# Minibinder variants against a DUF5329 domain-containing protein

The target is a DUF5329 domain-containing protein from Alteromonadales.

Target sequence: MKHRLWILVSALFALSPLAYGSEIDKETKQEIQHLLDYVGESGCKYERNGDFHQGEEAVEHIQKKYDYFVDDIETTEDFIAKSATQSLISKKKYMIHCPQQDAVPSGDWLLEELDRYREQQSSQTQ

Starting minibinder sequence: QTEEEREAEIKLIVAELKDLENSANVFRNPEHRELLKKFVKRVLKYGDADQKKVAERLKKKVEEYDAQ

This is the structural model for those sequences.
Amino acid sequence: MKHRLWILVSALFALSPLAYGSEIDKETKQEIQHLLDYVGESGCKYERNGDFHQGEEAVEHIQKKYDYFVDDIETTEDFIAKSATQSLISKKKYMIHCPQQDAVPSGDWLLEELDRYREQQSSQTQ
Amino acid sequence: QTEEEREAEIKLIVAELKDLENSANVFRNPEHRELLKKFVKRVLKYGDADQKKVAERLKKKVEEYDAQ
């Protein structure tokens, strides 16, 4: 099992001219998954174009944008900007509404959580 | 364009159309209406029956604002 996994990964990189294209590394995938979980579990509402969404519905829309833009995403910041920040057509910023807090732009909200996550991960590896 | 890439594109477009359906400011803007027409056309060509219903609703709204 371990040897077959290594061979397949090596063969894919060695054989593909597409290997020079964007590929998201494991650390970035983990960060993106953390942010998706954060949106889904936060108890906050995701406002898009004047309508409110939360939980799985909010995550599902971000996931659809991520799936479409995946080849253009190299960093977690790219994911936030392309998938979770604003309407494709209107350019209206998405807003996050948490209980007893002022609404904030979703991009800023996710960047703040990303910073917190990265600090937490750095502390755990030391 | 692969079939998987097209499915991802259509799913995104439909999600965007649903988000904008009740946003009057978007429909008042002629440049946004032209982009909406492109999105609607693509869903009507490649979407499934449920996806096409969304596109038809958006098409009707665009036509209403164009007539104003």

All structures and binding outcomes here are computational estimates, and none has been measured.

## Helix 1 and the helix 4 surface

Trial 1 mutates binder Leu12 to Asn. The leucine, on helix 1, lies against target Lys65 and Tyr68. Relative to the starting design, the mutation weakens the predicted association. The variant cannot be placed reliably on the target, so its contacts are unknown. A polar amide is probably a poor partner for a tyrosine ring and the hydrocarbon stem of a lysine. The starting sequence remains the working design.

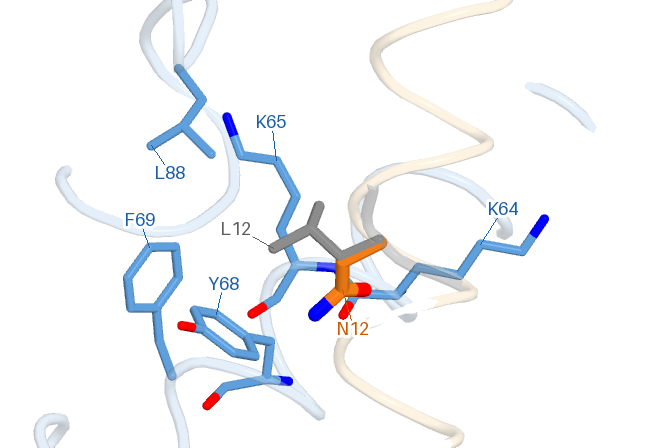
Leu12 to Asn, overlaid on the earlier pose near target Lys64, Lys65, Tyr68 and Leu88, with the old side chain gray, the new one orange and target residues blue. These views use one predicted model apiece and draw its polar contacts as dashes; some don't hold up in repeat predictions, and the text doesn't count them.

Trial 2 mutates Leu20 to Val, further along helix 1, where the leucine meets target Asn49 and Ile89. With valine in place, the target is predicted to be engaged better than by the working design. Valine keeps both partners, and binder Glu16 now also touches target Ile89. The shorter side chain may let the helix settle closer to these loops. Val20 is carried forward.

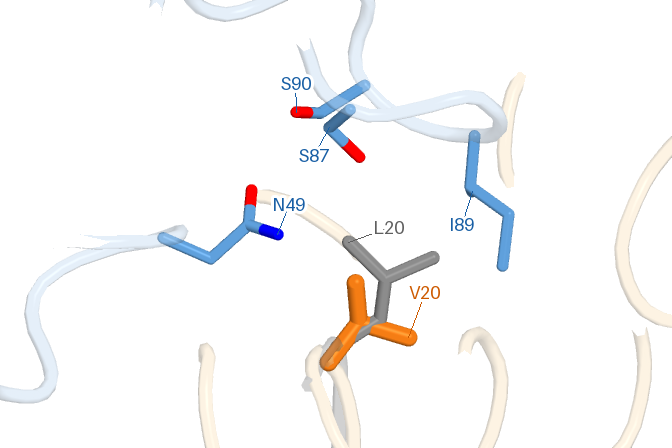
Leu20 to Val, with target Asn49, Ser87, Ile89 and Ser90.

Trial 3 mutates Glu9 to Phe. This helix 1 glutamate rests against target Tyr68. The computed consequence is weakened binding. Phenylalanine meets the same tyrosine and finds no new partner, so the ring apparently does not make up for the lost carboxylate. Glu9 stays.

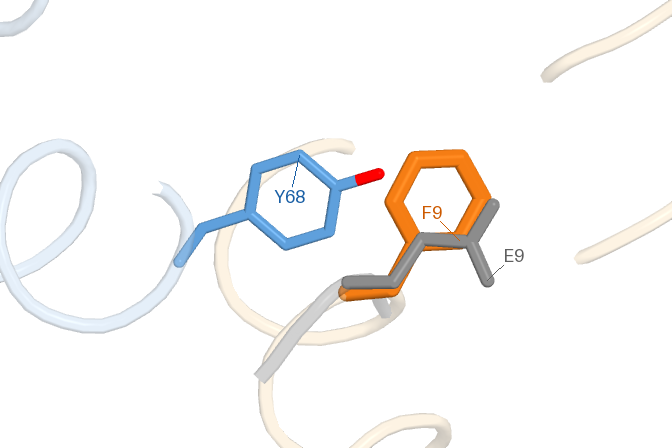
Glu9 to Phe, beside target Tyr68.

Trial 4 evaluates Lys53 to Ala on helix 4, where the lysine has no lasting contact with the target. This binder is predicted to bind about as strongly as the working design. Alanine has no steady partner either, which probably explains the indifference, although binder Val20 loses touch with target Asn49. The working design keeps Lys53.

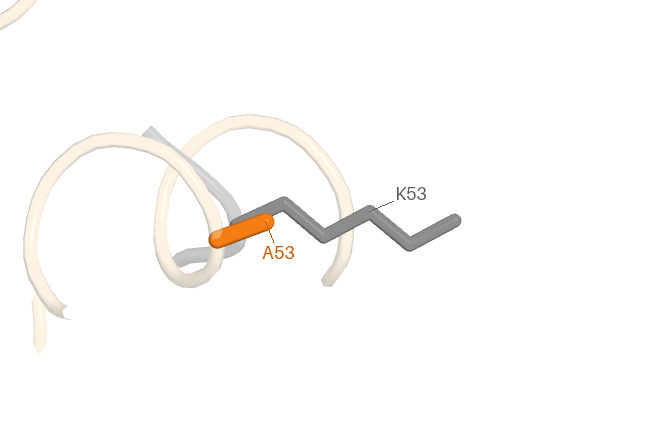
Lys53 to Ala, with no target residue near enough to be drawn.

Trial 5 mutates Ala15 to Ser on helix 1. The alanine only grazes target His61 and Lys64. Relative to the working design, the mutation seems to disfavor complex formation in the model. Serine does form a hydrogen bond to target His61, but that bond may not repay the cost of stripping water from the hydroxyl. Ala15 stays.

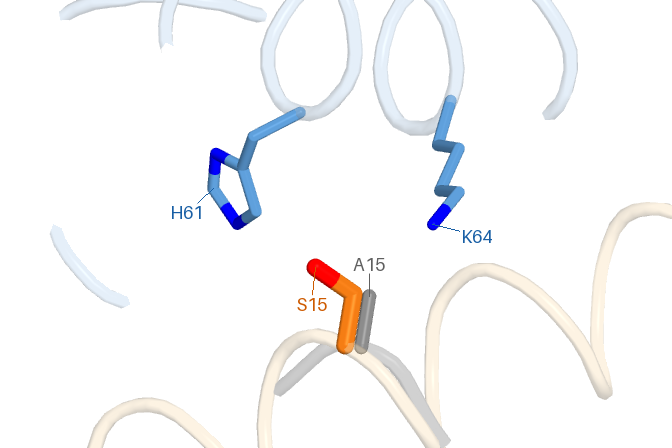
Ala15 to Ser, with target His61 and Lys64.

## Helix 3 and the acidic residues of helix 1

Trial 6 mutates Leu35 to Thr on helix 3, where the leucine leans on target Ile89. Compared with the working design, the mutation strengthens the predicted association. Threonine keeps that contact, and hydrogen bonds appear elsewhere, from binder Glu16 to target Tyr94 and from binder His32 to the backbone of target Ile89. A smaller residue plausibly lets the target loop sit where these polar groups can pair. Thr35 joins Val20 in the working design.

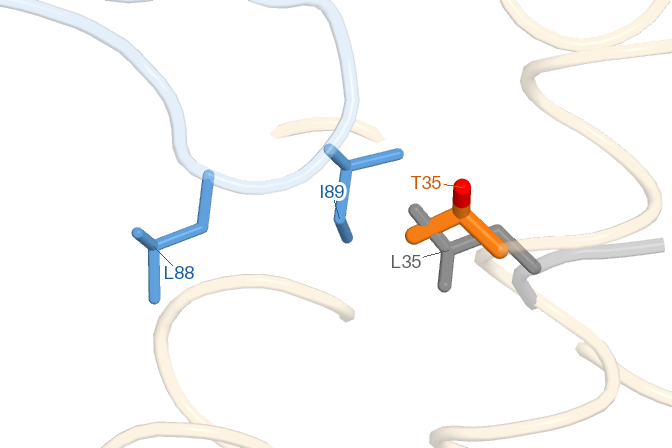
Leu35 to Thr, with target Leu88 and Ile89.

Trial 7 mutates Asp19 to Glu on helix 1. The aspartate lies against target Arg48, forms a salt bridge with it and hydrogen-bonds to target His61. With glutamate in place, modelled engagement of the target is far worse. Glutamate keeps these interactions and adds a hydrogen bond to target Asn49, while binder Glu16 loses its bond to target Tyr94. The extra methylene may strain the polar network, though the contacts alone hardly explain so large a drop. Asp19 stays.

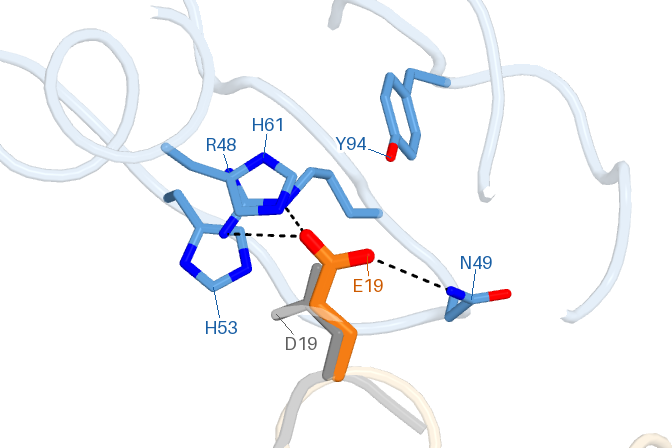
Asp19 to Glu, among target Arg48, Asn49, His53, His61 and Tyr94.

Trial 8 mutates Glu9 to Gln, returning to the binder residue beside target Tyr68. The predicted consequence is weaker binding. Glutamine has nearly the same shape and still touches the tyrosine. Since both glutamine and phenylalanine keep the contact and fare worse, the negative charge probably matters, perhaps through longer-range attraction to the target's lysines. Glu9 is retained.

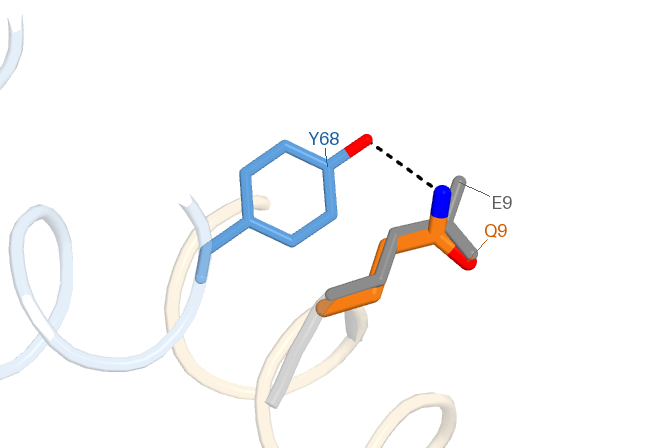
Glu9 to Gln, beside target Tyr68.

Trial 9 evaluates Asp19 to Gly, removing the side chain that pairs with target Arg48 and His61. This binder is expected to bind far more weakly than the working design. Glycine only skims target Arg48, Asn49 and Asp51. The salt bridge and histidine bond are gone, as is the bond from binder Glu16 to target Tyr94, and glycine may also loosen the helix. Together with the glutamate result, this suggests that both charge and reach matter, and Asp19 is kept.

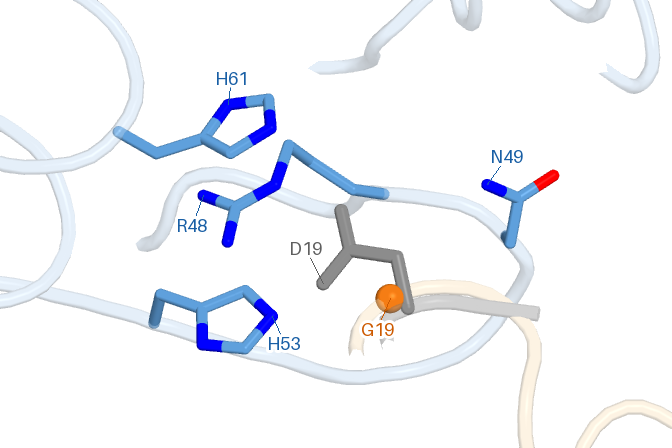
Asp19 to Gly, with target Arg48, Asn49, His53 and His61.

Trial 10 mutates Thr35 to Trp, at the helix 3 position that touches target Ile89. Relative to the working design, the mutation seems to strongly disfavor the modelled complex. Tryptophan makes no lasting target contact, and binder His32 loses its hydrogen bond to the backbone of target Ile89. Threonine ranks above both leucine and tryptophan, which suggests that bulk here hinders the loop's approach. Thr35 stays.

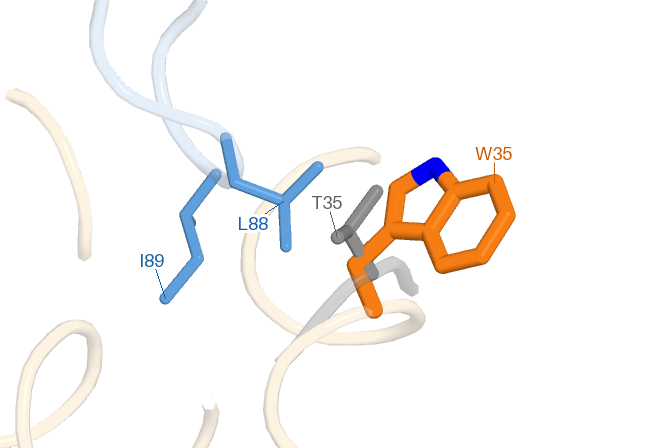
Thr35 to Trp, with target Leu88 and Ile89.

## The middle of helix 1

Trial 11 mutates Ala15 to Ser again, now with Thr35 present. The alanine still brushes target His61 and Lys64. With serine in place, the target is predicted to be engaged worse than by the working design. This time serine only lightly touches those residues and forms no hydrogen bond to them. It loses with or without that bond, so a hydroxyl, or serine's lower helix propensity, probably suits this spot poorly. Ala15 remains.

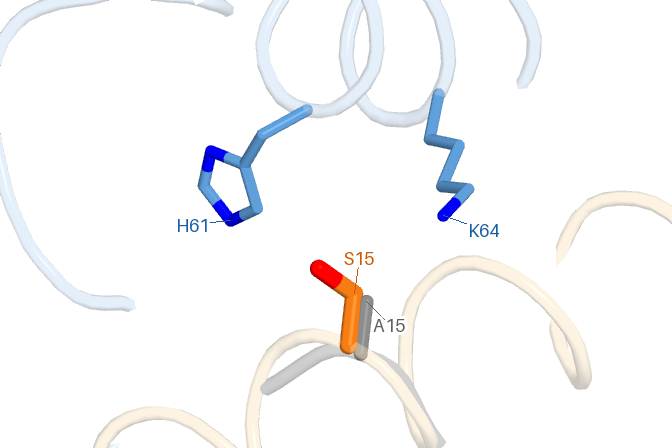
Ala15 to Ser, next to target His61 and Lys64.

Trial 12 mutates Glu16 to Pro. The glutamate forms a salt bridge with target Lys65, hydrogen-bonds to target His61, Tyr94 and the Leu88 backbone, and nestles against target Leu88 and Ile89. The computed consequence is greatly weakened binding. No trustworthy arrangement of the complex emerges, so new contacts cannot be read. Proline removes the carboxylate and lacks the backbone NH that a helix needs, and this trial cannot separate those likely causes. Glu16 stays.

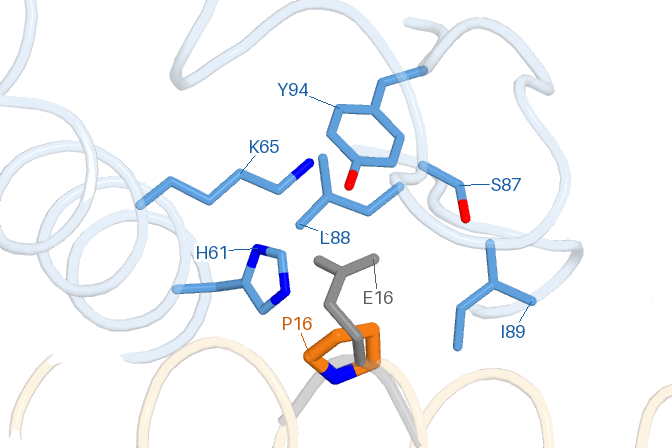
Glu16 to Pro, overlaid on the earlier pose, with target His61, Lys65, Leu88, Ile89 and Tyr94.

Trial 13 mutates Leu12 to Ala. The leucine now sits against target Lys65, Tyr68 and Leu88. The result is much weaker predicted binding. The binder shifts, bringing Ala12 against target Phe69. Binder Lys11 and Ala15 meet target Tyr68, and Lys11 forms a salt bridge with target Asp72. Binder Glu5 escapes the like charge of target Asp71, but binder Glu9 leaves target Tyr68 and binder Glu16 loses its bond to target His61. Leucine's nonpolar bulk seems to hold the helix in register, and it is retained.

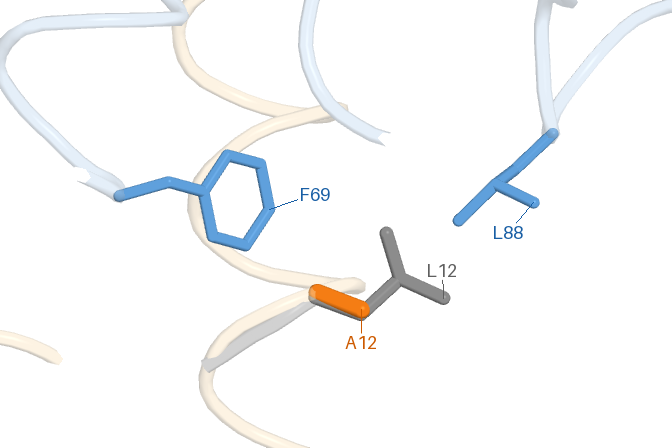
Leu12 to Ala, with the old binder overlaid on the new pose near target Phe69 and Leu88.

## Around target Ile89, Tyr68 and Lys64

Trial 14 evaluates Leu36 to Ile on helix 3, where the leucine contacts target Ile89. This binder is predicted to bind more strongly than the working design. Isoleucine touches the same residue, so the contacts do not explain the gain, though its different branching may fit the surface more snugly. Ile36 is carried forward with Val20 and Thr35.

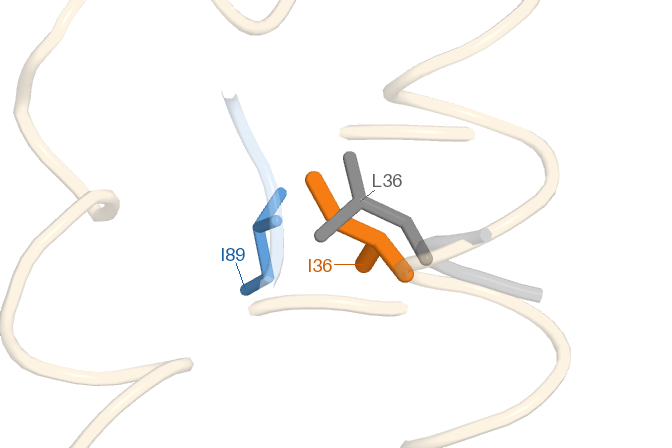
Leu36 to Ile, beside target Ile89.

Trial 15 mutates Ile13 to Phe on helix 1. The isoleucine has no consistent partner on the target. Relative to the working design, the mutation seems to favor complex formation in the model. Phenylalanine reaches target Tyr68, which binder Glu9 and Leu12 already touch. The longer, aromatic side chain likely extends the nonpolar contact around that ring. Phe13 enters the working design.

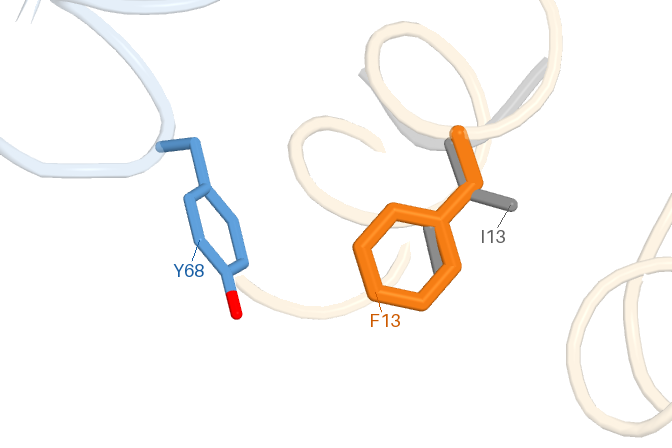
Ile13 to Phe, beside target Tyr68.

Trial 16 mutates Ala15 to His, replacing the methyl group that just reaches target His61 and Lys64. Against the working design, the mutation greatly weakens the predicted association. Histidine makes fuller contact with both residues. However, binder Leu12 parts from target Lys64, binder Phe13 parts from target Tyr68, and binder Glu16 loses its bond to target Tyr94. The ring may act as a wedge, adding a steric cost to the polarity it shares with serine. Ala15 stays.

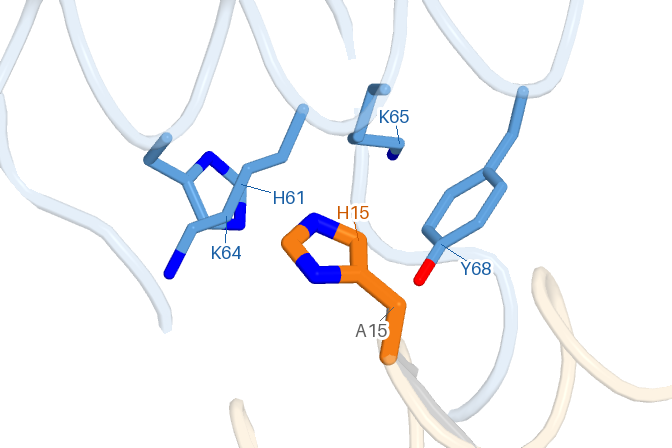
Ala15 to His, with the old binder overlaid on the new pose near target His61, Lys64, Lys65 and Tyr68.

Trial 17 mutates Lys11 to Asp on helix 1, where the lysine makes only glancing contact with target Lys64. With aspartate in place, the target is predicted to be engaged about as well as by the working design. The contact remains marginal and no salt bridge forms, so the position is probably too peripheral for a charge reversal to matter. Lys11 is kept.

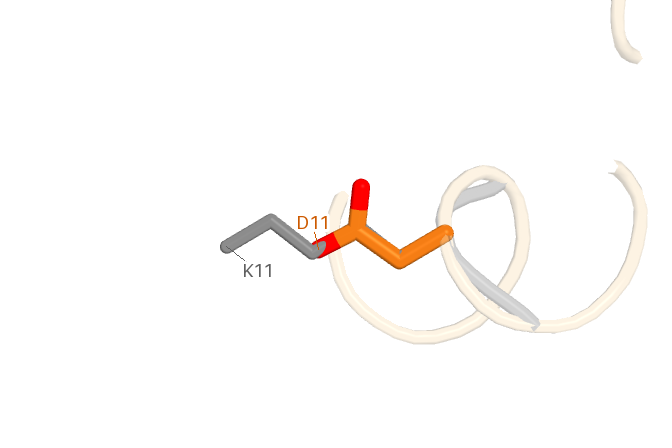
Lys11 to Asp, with no target residue close enough to be drawn.

Trial 18 mutates Leu12 to Phe. The leucine is cradled by target Lys64, Lys65, Tyr68 and Leu88. The computed consequence is weakened binding. Phenylalanine trades target Lys64 for Phe69 and keeps the other partners. Meanwhile, binder Glu16 loses its salt bridge with target Lys65, its contact with target Leu88 and its hydrogen bond to target Tyr94. The larger ring apparently fits only by disturbing the glutamate a turn away. Leu12 stays.

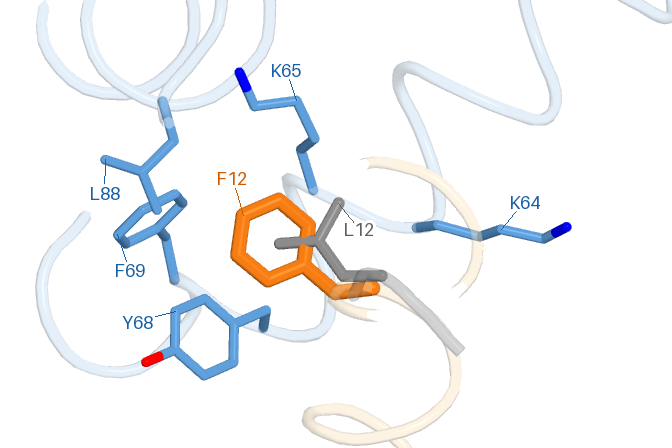
Leu12 to Phe, among target Lys64, Lys65, Tyr68, Phe69 and Leu88.

## The whole interface

The best design overall carries Leu20 to Val, Leu35 to Thr, Leu36 to Ile and Ile13 to Phe. Its predicted binding is far better than that of the start, and its interface is modelled with confidence.

Final sequence: QTEEEREAEIKLFVAELKDVENSANVFRNPEHRETIKKFVKRVLKYGDADQKKVAERLKKKVEEYDAQ

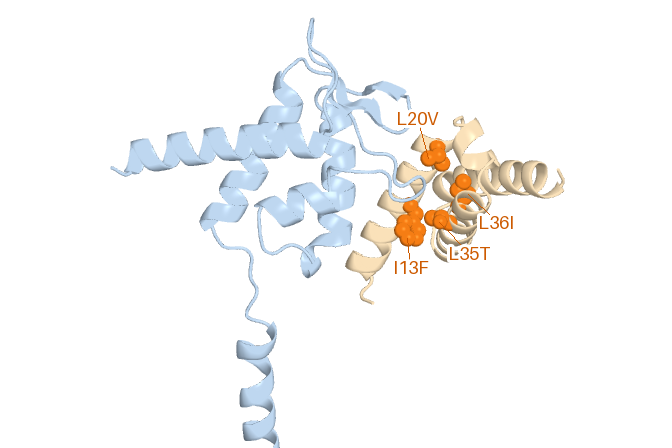
The final complex, with the target pale blue, the binder pale orange and the side chains that differ from the start as orange spheres.

The predictions favor precisely placed acidic residues along binder helix 1. Glu16 links target His61 and Lys65 to the loop residues Leu88 and Tyr94. Binder Asp19 pairs with target Arg48 and is strongly preferred over both a longer acid and glycine. Binder Glu9 also does better than its uncharged replacements.

The favored nonpolar contacts depend on size. Binder position 12 prefers a medium aliphatic side chain, with leucine ahead of alanine, asparagine and phenylalanine. Position 13 benefits from an aromatic ring that reaches target Tyr68, while position 15 does best with a small, nonpolar alanine. Around target Ile89, the models favor the beta-branched Val20, Thr35 and Ile36. Binder Phe39 covers target Leu88 and Ile89, and binder Ser23 and His32 hydrogen-bond to the target's loop backbone, though no trial tests these residues.

The predictions argue against proline at binder position 16, bulky rings at 12, 15 and 35, and new contacts that come at the expense of the Glu16 network. The charge changes tried at the outlying positions 11 and 53 make little predicted difference.